The starting design is an antibody Fv set against elongation factor 1-beta from Nitrososphaerota. All structures and changes in binding here are computed, and none is measured.

Target: MAKVLMLIRVMPSDETVDLDGLVDKISKGLPEGIELRESKREPIAFGAESLLMAFTMPDEEGHAYALEEYLRSFPEIQEFVTEFVTRI

Starting design: VH: QVQLQESGPGLVKPSETLSLTCTVSGGSLRNRFLSWIRQPPGKGLEWIGYIVGDIFRDYNPSLKSRVTISVDTAKNQFSLNLNSVTAADTAVYYCARSATEEDGRGPTEPRLSVWGQGTPVTVSS VL: DIVMTQSPLSLPVTPGEPASMSCRSSQSLVHSNGVTGLDWYLQKPGQSPQLLIYLASNRASGVSDRFSGSGSGTNFTLKISRVEAEDVGVYYCMQNYSGVKTFGPGTKVDIK

Co-folded model of the target and the binder:
Amino acid sequence: MAKVLMLIRVMPSDETVDLDGLVDKISKGLPEGIELRESKREPIAFGAESLLMAFTMPDEEGHAYALEEYLRSFPEIQEFVTEFVTRI
Amino acid sequence: QVQLQESGPGLVKPSETLSLTCTVSGGSLRNRFLSWIRQPPGKGLEWIGYIVGDIFRDYNPSLKSRVTISVDTAKNQFSLNLNSVTAADTAVYYCARSATEEDGRGPTEPRLSVWGQGTPVTVSS
Amino acid sequence: DIVMTQSPLSLPVTPGEPASMSCRSSQSLVHSNGVTGLDWYLQKPGQSPQLLIYLASNRASGVSDRFSGSGSGTNFTLKISRVEAEDVGVYYCMQNYSGVKTFGPGTKVDIK
């Protein structure tokens, strides 16, 4: 099945957010067809970290929107940026 | 214009780790498929795997247990480690990168747009 | 895994004449949006492979319009409208449909 990779950088709402816990929550509630394939913490500034997350989904309309709306539902997320979208 | 150059030892002993580096000049590694391919003597091309976005890796299932591809952004390089080599791993090893396209989002598929010149590796006692 | 086959494995050609070669996949390479994940590469003698055709029918940058790709589903064709001596080499198709990429065995093109 043809798939799309979305790389999304997630900024937590503050430094007290449990990033491992957030990854787990995001992974468990993903919209149908979307998988979290990889994640890693990356430093940004002043000791703060972001999550770089790799999601895969079918190459069909609607999945990217559904993922973005899903991520908007997390109060632990201050903002997120889609850095890269590609077929794999 | 982008150029890729493989480097590493040409001779590796059985059971050791093959380590190769691809140096990219005149172009970026960011959001590009960074791939390794090999060609045993007198045979066809075999895809090894890629890394994209510094984090997402996919590998040939026959090699997956022994392969790691990684990126060093500071040096504009990416690398291949292949553990526990045997004579069957003797090949010319190529690195390749996807190209930037005019679609405004960069490459849309992991096509092998730009290739290095290849580096021969022999596995022998 | 998607198995790729190519025919003929050896293709003698005459400069100035057309040439054609085939690639077949063990399953459809067509995405739900109609895009076809099939690429063609040429490896000239003593050189690295180079991309010729992507997505079944699009010529890569700098590739002569003498090359054309076609096909859908499981059957694909690469054509050279007028063969030149520099076209000698091995032509590989590659499925670029699934996460695991697979090359065909190659078609070796030589001057008769």

Numbering runs sequentially along each chain, and binder residues are marked heavy or light. The Fv sits mainly on the target's strands. In CDR-H2, heavy I55 and F56 cover a patch including target L5, L7, L52 and A54. CDR-H3 runs beside target T86 and R87, while the light chain reaches both ends of the target chain and target D59.

## Candidate 1

Carrying heavy N31H + light G99P, the complex is predicted to be more stable than the starting one. Heavy H31 still rests on target F84, while light P99 meets target K3 and I88, where glycine had no lasting contact. That added packing may help, though neither mutation is tested alone. This becomes the working design.

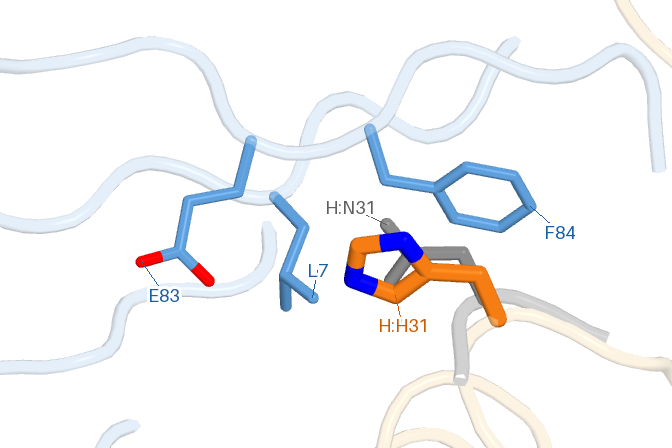
Heavy N31H near target L7, E83 and F84, with the old side chain gray, the new one orange and target residues blue. In every panel, a dashed line is a polar contact in that particular model; some don't hold up in repeat predictions, and the text doesn't count them.

## Candidate 2

In this model, heavy H31S + Y50F leaves the binder worse at binding. Heavy S31 still touches target F84, and heavy F50 leans more fully on target I88 than tyrosine did. Heavy R57, however, loses its backbone hydrogen bond to target R37. The working design stands.

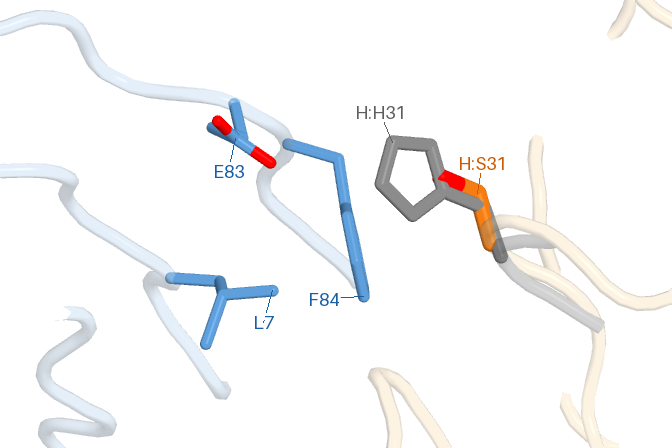
Heavy H31S with target L7, E83 and F84.

## Candidate 3

The heavy R57L + P107Y variant is predicted to engage the target less strongly than the working design. Heavy L57 keeps the bond to target R37, which needs only its backbone. Heavy Y107 stays on target V85 and trades target T86 for R87. New polar contacts form nearby, so the contacts do not explain the loss. Neither mutation is kept.

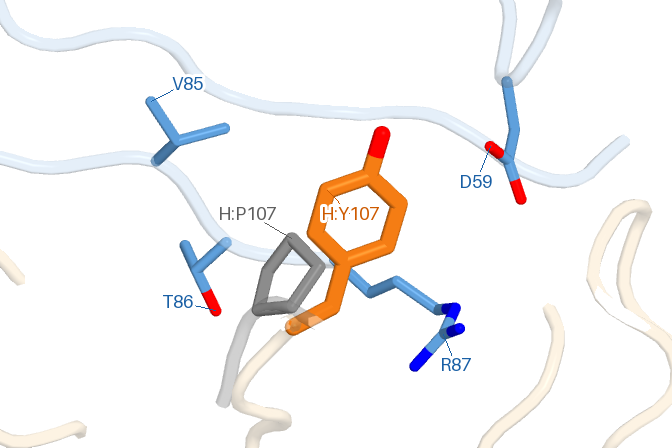
Heavy P107Y with target D59, V85, T86 and R87.

## Candidate 4

As I read the prediction, heavy H31N + G53N + P107I is a gain for binding. The restored heavy N31 hydrogen-bonds to the backbone of target E83, and heavy N53 lies against target L7, which glycine only grazed. Heavy I107 extends proline's contact with target V85 and T86 to R87. Fuller coverage of the strands plausibly helps, and all three mutations enter the working design.

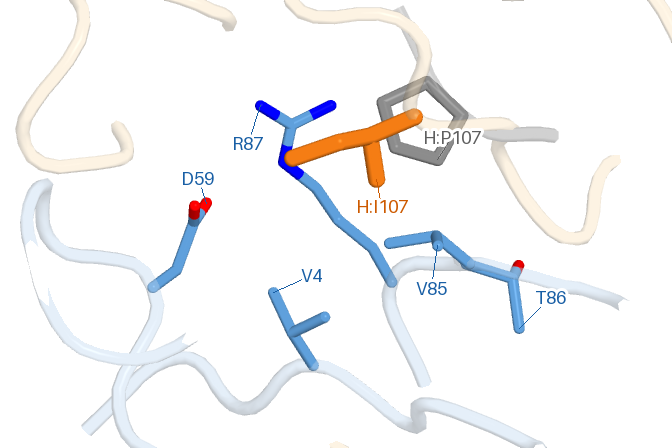
Heavy P107I with target V4, D59, V85, T86 and R87.

## Candidate 5

With heavy R57K + E109D, predicted binding is about preserved. Heavy position 57 only brushes target R37, whether arginine or lysine. The shorter heavy D109 gives up glutamate's salt bridge to target R87, suggesting that this bridge is dispensable here. The working design is unchanged.

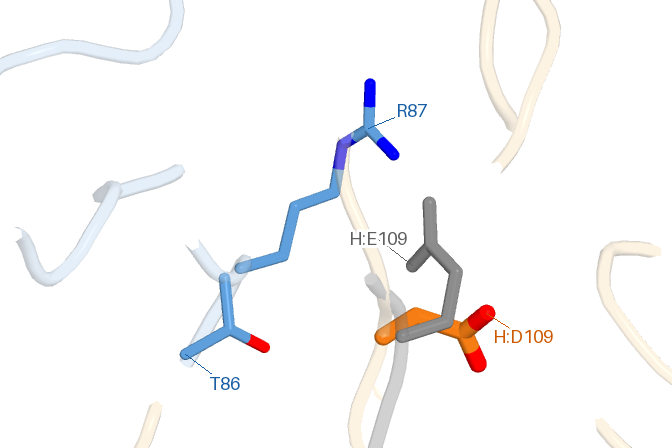
Heavy E109D with target T86 and R87.

## Candidate 6

So, heavy V52L + I55N + I107Y versus the working design: the variant is predicted to bind far more weakly. Heavy L52 keeps valine's partners, and heavy Y107 exchanges target T86 for V4. Heavy N55 loses isoleucine's broad contact, including target L7, L52, M53 and A54. A polar amide probably suits that greasy patch poorly, though the other mutations may share the cost. The set is dropped.

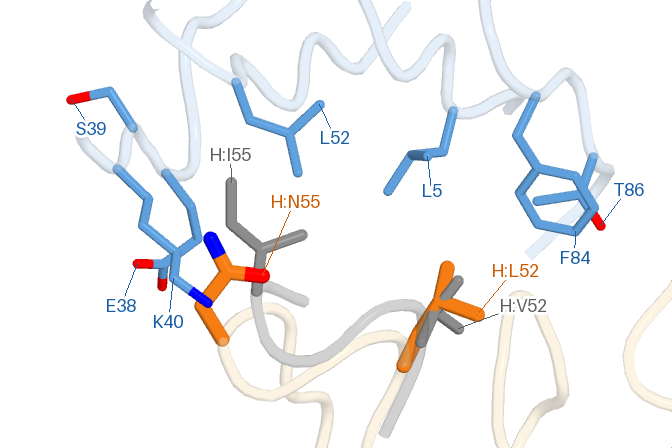
Heavy I55N + V52L with target L5, E38, S39, K40, L52, F84 and T86.

## Candidate 7

Carrying heavy N31S + I55V + P110L, the modelled complex appears less stable than the working design's. Heavy S31 lacks asparagine's bond to target E83, and heavy L110 largely leaves target R87. Heavy V55 remains on the hydrophobic patch but misses target M53 and A54, so size may matter there as well as greasiness. None is carried forward.

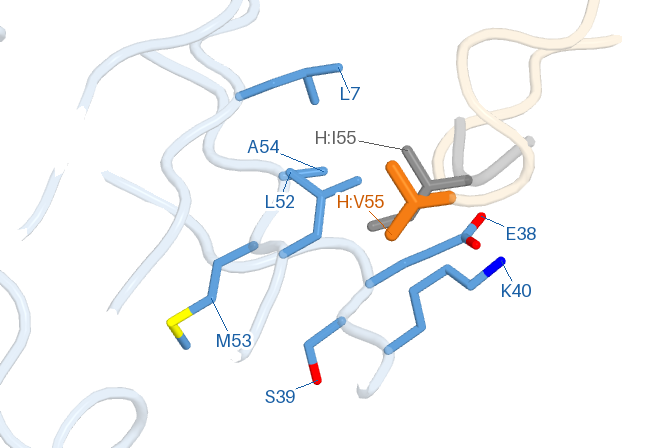
Heavy I55V with target L7, E38, S39, K40, L52, M53 and A54.

## Candidate 8

In this model, light V35L + P99L + K101S leaves the binder much worse at binding. Light L35 loses a faint contact with target R87, and light L99 stays on target I88. Light S101 forfeits lysine's hydrogen bond to the backbone of target I88, perhaps because it is too short. Several heavy-chain contacts also disappear, suggesting a wider shift. The working design stays.

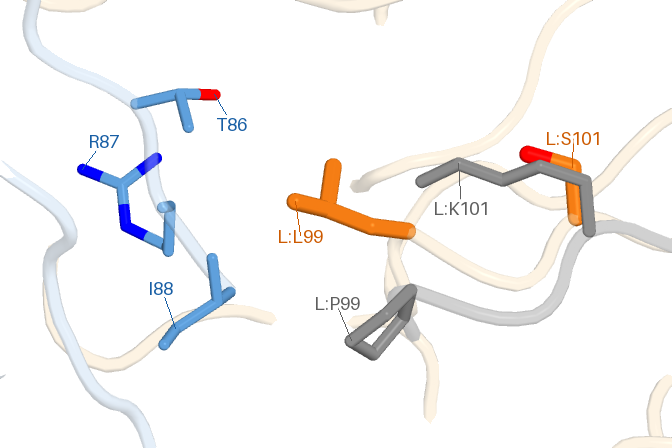
Light P99L + K101S with target T86, R87 and I88, the old binder laid onto the new pose.

## Candidate 9

The heavy G106I + light N96V variant is predicted to engage the target about as strongly as the working design. Heavy I106, like glycine, only skims target V85, and light V96 just reaches target I88. Hydrophobic bulk seems to add little when it finds so little surface to cover. Neither mutation is adopted.

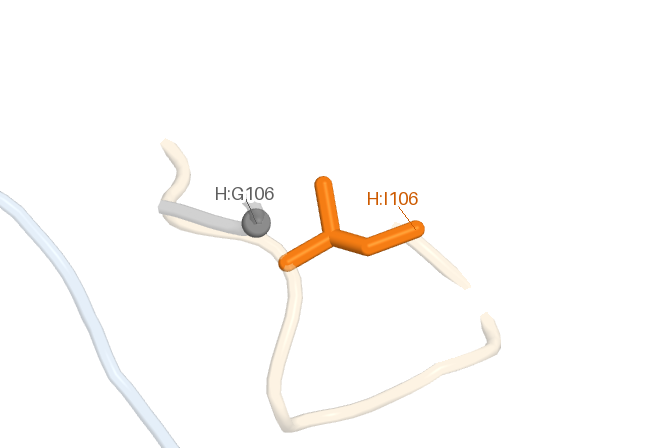
Heavy G106I, with no target residue close enough to draw.

## Candidate 10

By my reading of the model, heavy F33Y + light S32G + light N33L is a large loss for binding. Heavy Y33 gains a hydrogen bond to target T86 but gives up phenylalanine's packing on target F84 and I88. Light G32 loses serine's bond to the backbone of target D59, and light L33 moves onto target E61, an unpromising partner for leucine. Either chain could be responsible, and the set is discarded.

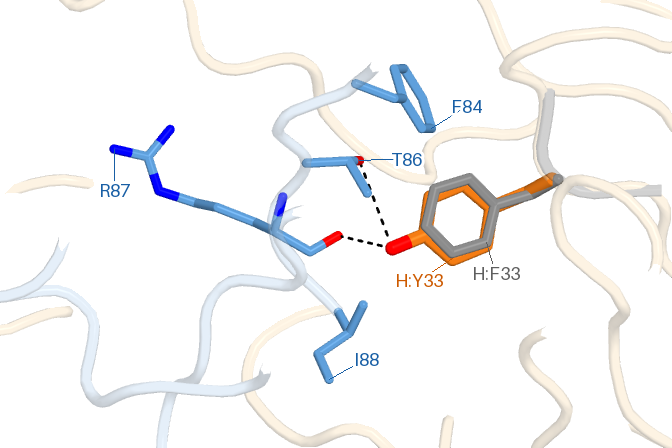
Heavy F33Y with target F84, T86, R87 and I88.

## Candidate 11

With heavy F33Q + heavy I107F + light Y97V, predicted binding is roughly preserved. Heavy Q33 replaces ring packing with hydrogen bonds to target T86 and the backbone of target R87, which may compensate. Heavy F107 trades target T86 for V4, and light V97 stays on target A2. Heavy positions 33 and 107 thus appear to allow more than one chemistry. The working design holds.

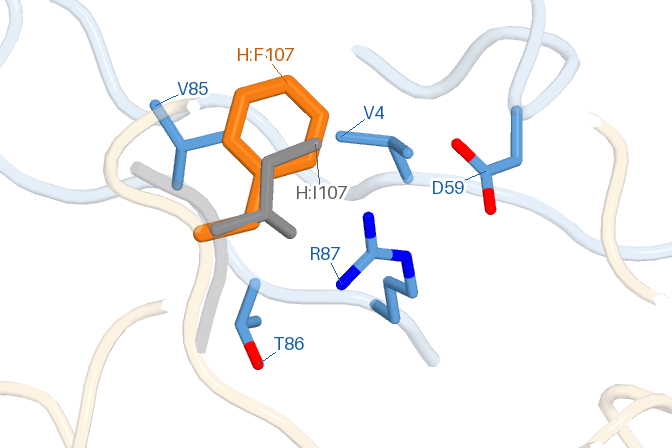
Heavy I107F with target V4, D59, V85, T86 and R87.

## Candidate 12

So, heavy V52I + heavy P110V + light H31N versus the working design: they are predicted to bind about equally. Heavy I52 keeps target F84 but loses target L5, and heavy V110 draws back from target R87. Light N31 retains only histidine's bond to target D59. New bonds from light N33 to target D59 may offset the lost packing. Nothing is carried forward.

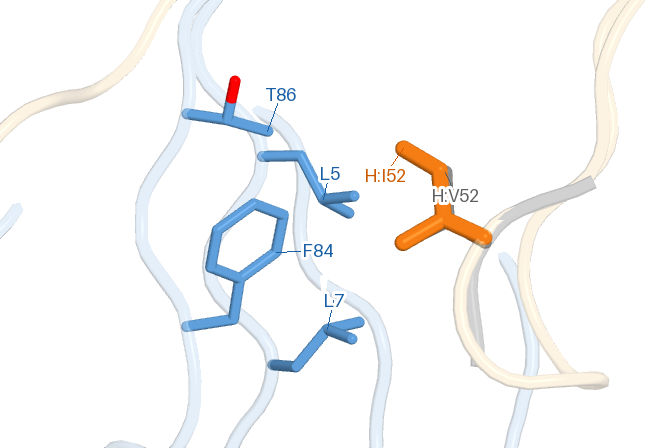
Heavy V52I with target L5, L7, F84 and T86.

## Candidate 13

Carrying heavy D58E + heavy T108F + light H31L, the modelled complex appears more stable than the working design's. Heavy E58 keeps the salt bridge to target R37. Heavy F108 preserves threonine's backbone bonds to target V85, T86 and R87, and its larger ring may cover target F84 and T86 better. Light L31 keeps only histidine's packing on target R87, while light N96 gains a backbone bond to that residue. The credit cannot be divided, and all three join the working design.

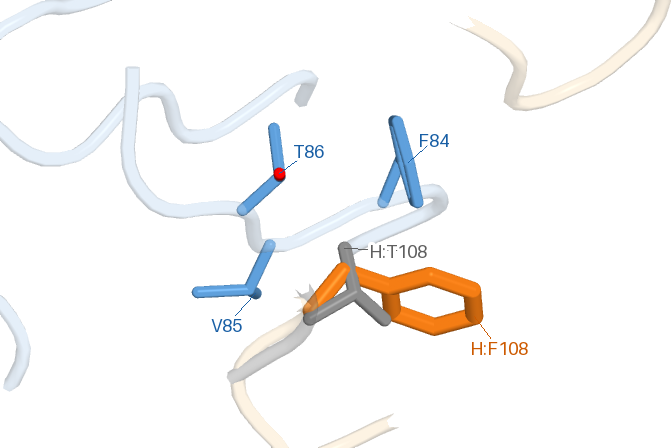
Heavy T108F with target F84, V85 and T86.

## Candidate 14

In this model, heavy R30S + heavy V52L + light N96A leaves the binder worse at binding. Heavy S30 loses a marginal contact with target E83, heavy L52 keeps target L5 and F84, and light A96 retains the backbone bond to target R87. These contacts explain little, although heavy V52L also featured in an earlier loss. The mutations are set aside.

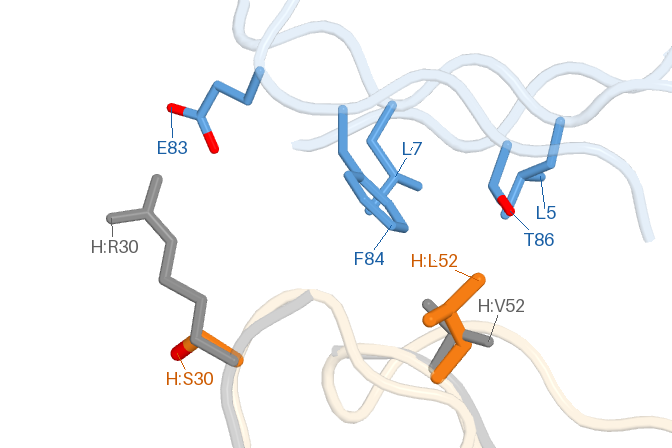
Heavy V52L + R30S with target L5, L7, E83, F84 and T86.

## Candidate 15

The heavy F33G + V52P + F108N variant is predicted to engage the target far less strongly than the working design. Heavy G33 has no side chain to reach target T86 or I88, and heavy P52 loses target F84. Heavy N108 keeps the backbone pairing and adds a bond to target V85. Removing two rings probably leaves this face poorly covered, and heavy D54 also lets go of target K40. The set is not kept.

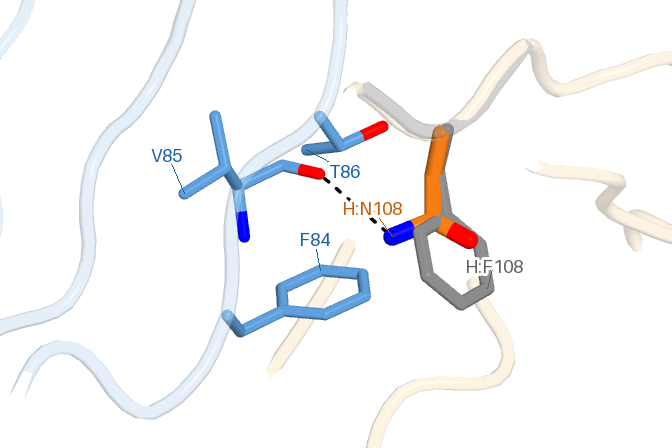
Heavy F108N with target F84, V85 and T86.

## The final design

Candidate 13 is the best overall, predicted to bind far better than the start and with a confidently modelled interface. It carries heavy G53N + D58E + P107I + T108F and light H31L + G99P.

Final design: VH: QVQLQESGPGLVKPSETLSLTCTVSGGSLRNRFLSWIRQPPGKGLEWIGYIVNDIFREYNPSLKSRVTISVDTAKNQFSLNLNSVTAADTAVYYCARSATEEDGRGIFEPRLSVWGQGTPVTVSS VL: DIVMTQSPLSLPVTPGEPASMSCRSSQSLVLSNGVTGLDWYLQKPGQSPQLLIYLASNRASGVSDRFSGSGSGTNFTLKISRVEAEDVGVYYCMQNYSPVKTFGPGTKVDIK

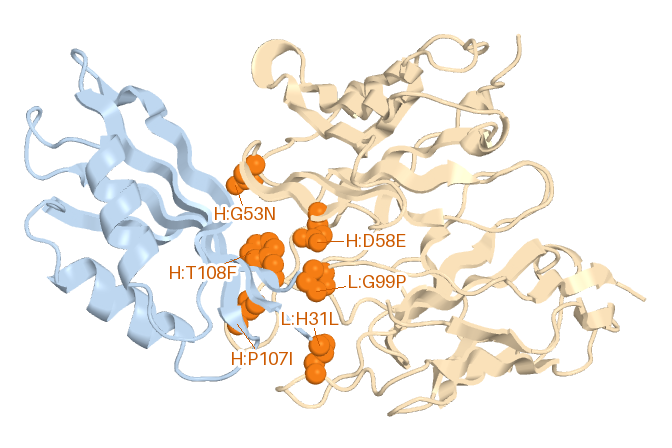
The whole final complex, with the target pale blue, the binder pale orange and side chains that differ from the start as orange spheres.

The predictions favor hydrophobic cover of the target's strands: isoleucine at heavy 55 over target L7, L52 and A54, phenylalanine at heavy 56 beside target L5, and a branched valine or isoleucine at heavy 52 against target F84. They also favor a CDR-H3 whose backbone pairs with target V85 to R87, carrying isoleucine at heavy 107 and phenylalanine at heavy 108. Heavy 33 seems to need a side chain that packs or hydrogen-bonds well around target T86, such as phenylalanine or glutamine.

Around this core, the favored design sets heavy D54 and E58 against target K40 and R37, light S32 against target D59, and light P99 and K101 against target I88.

Because mutations arrive in groups, the warnings are tentative. The predictions disfavor a smaller or polar residue at heavy 55, serine at heavy 31, glycine or tyrosine at heavy 33, leucine or proline at heavy 52, tyrosine at heavy 107, and sets that give up the light chain's bonds to the backbone of target D59 or I88.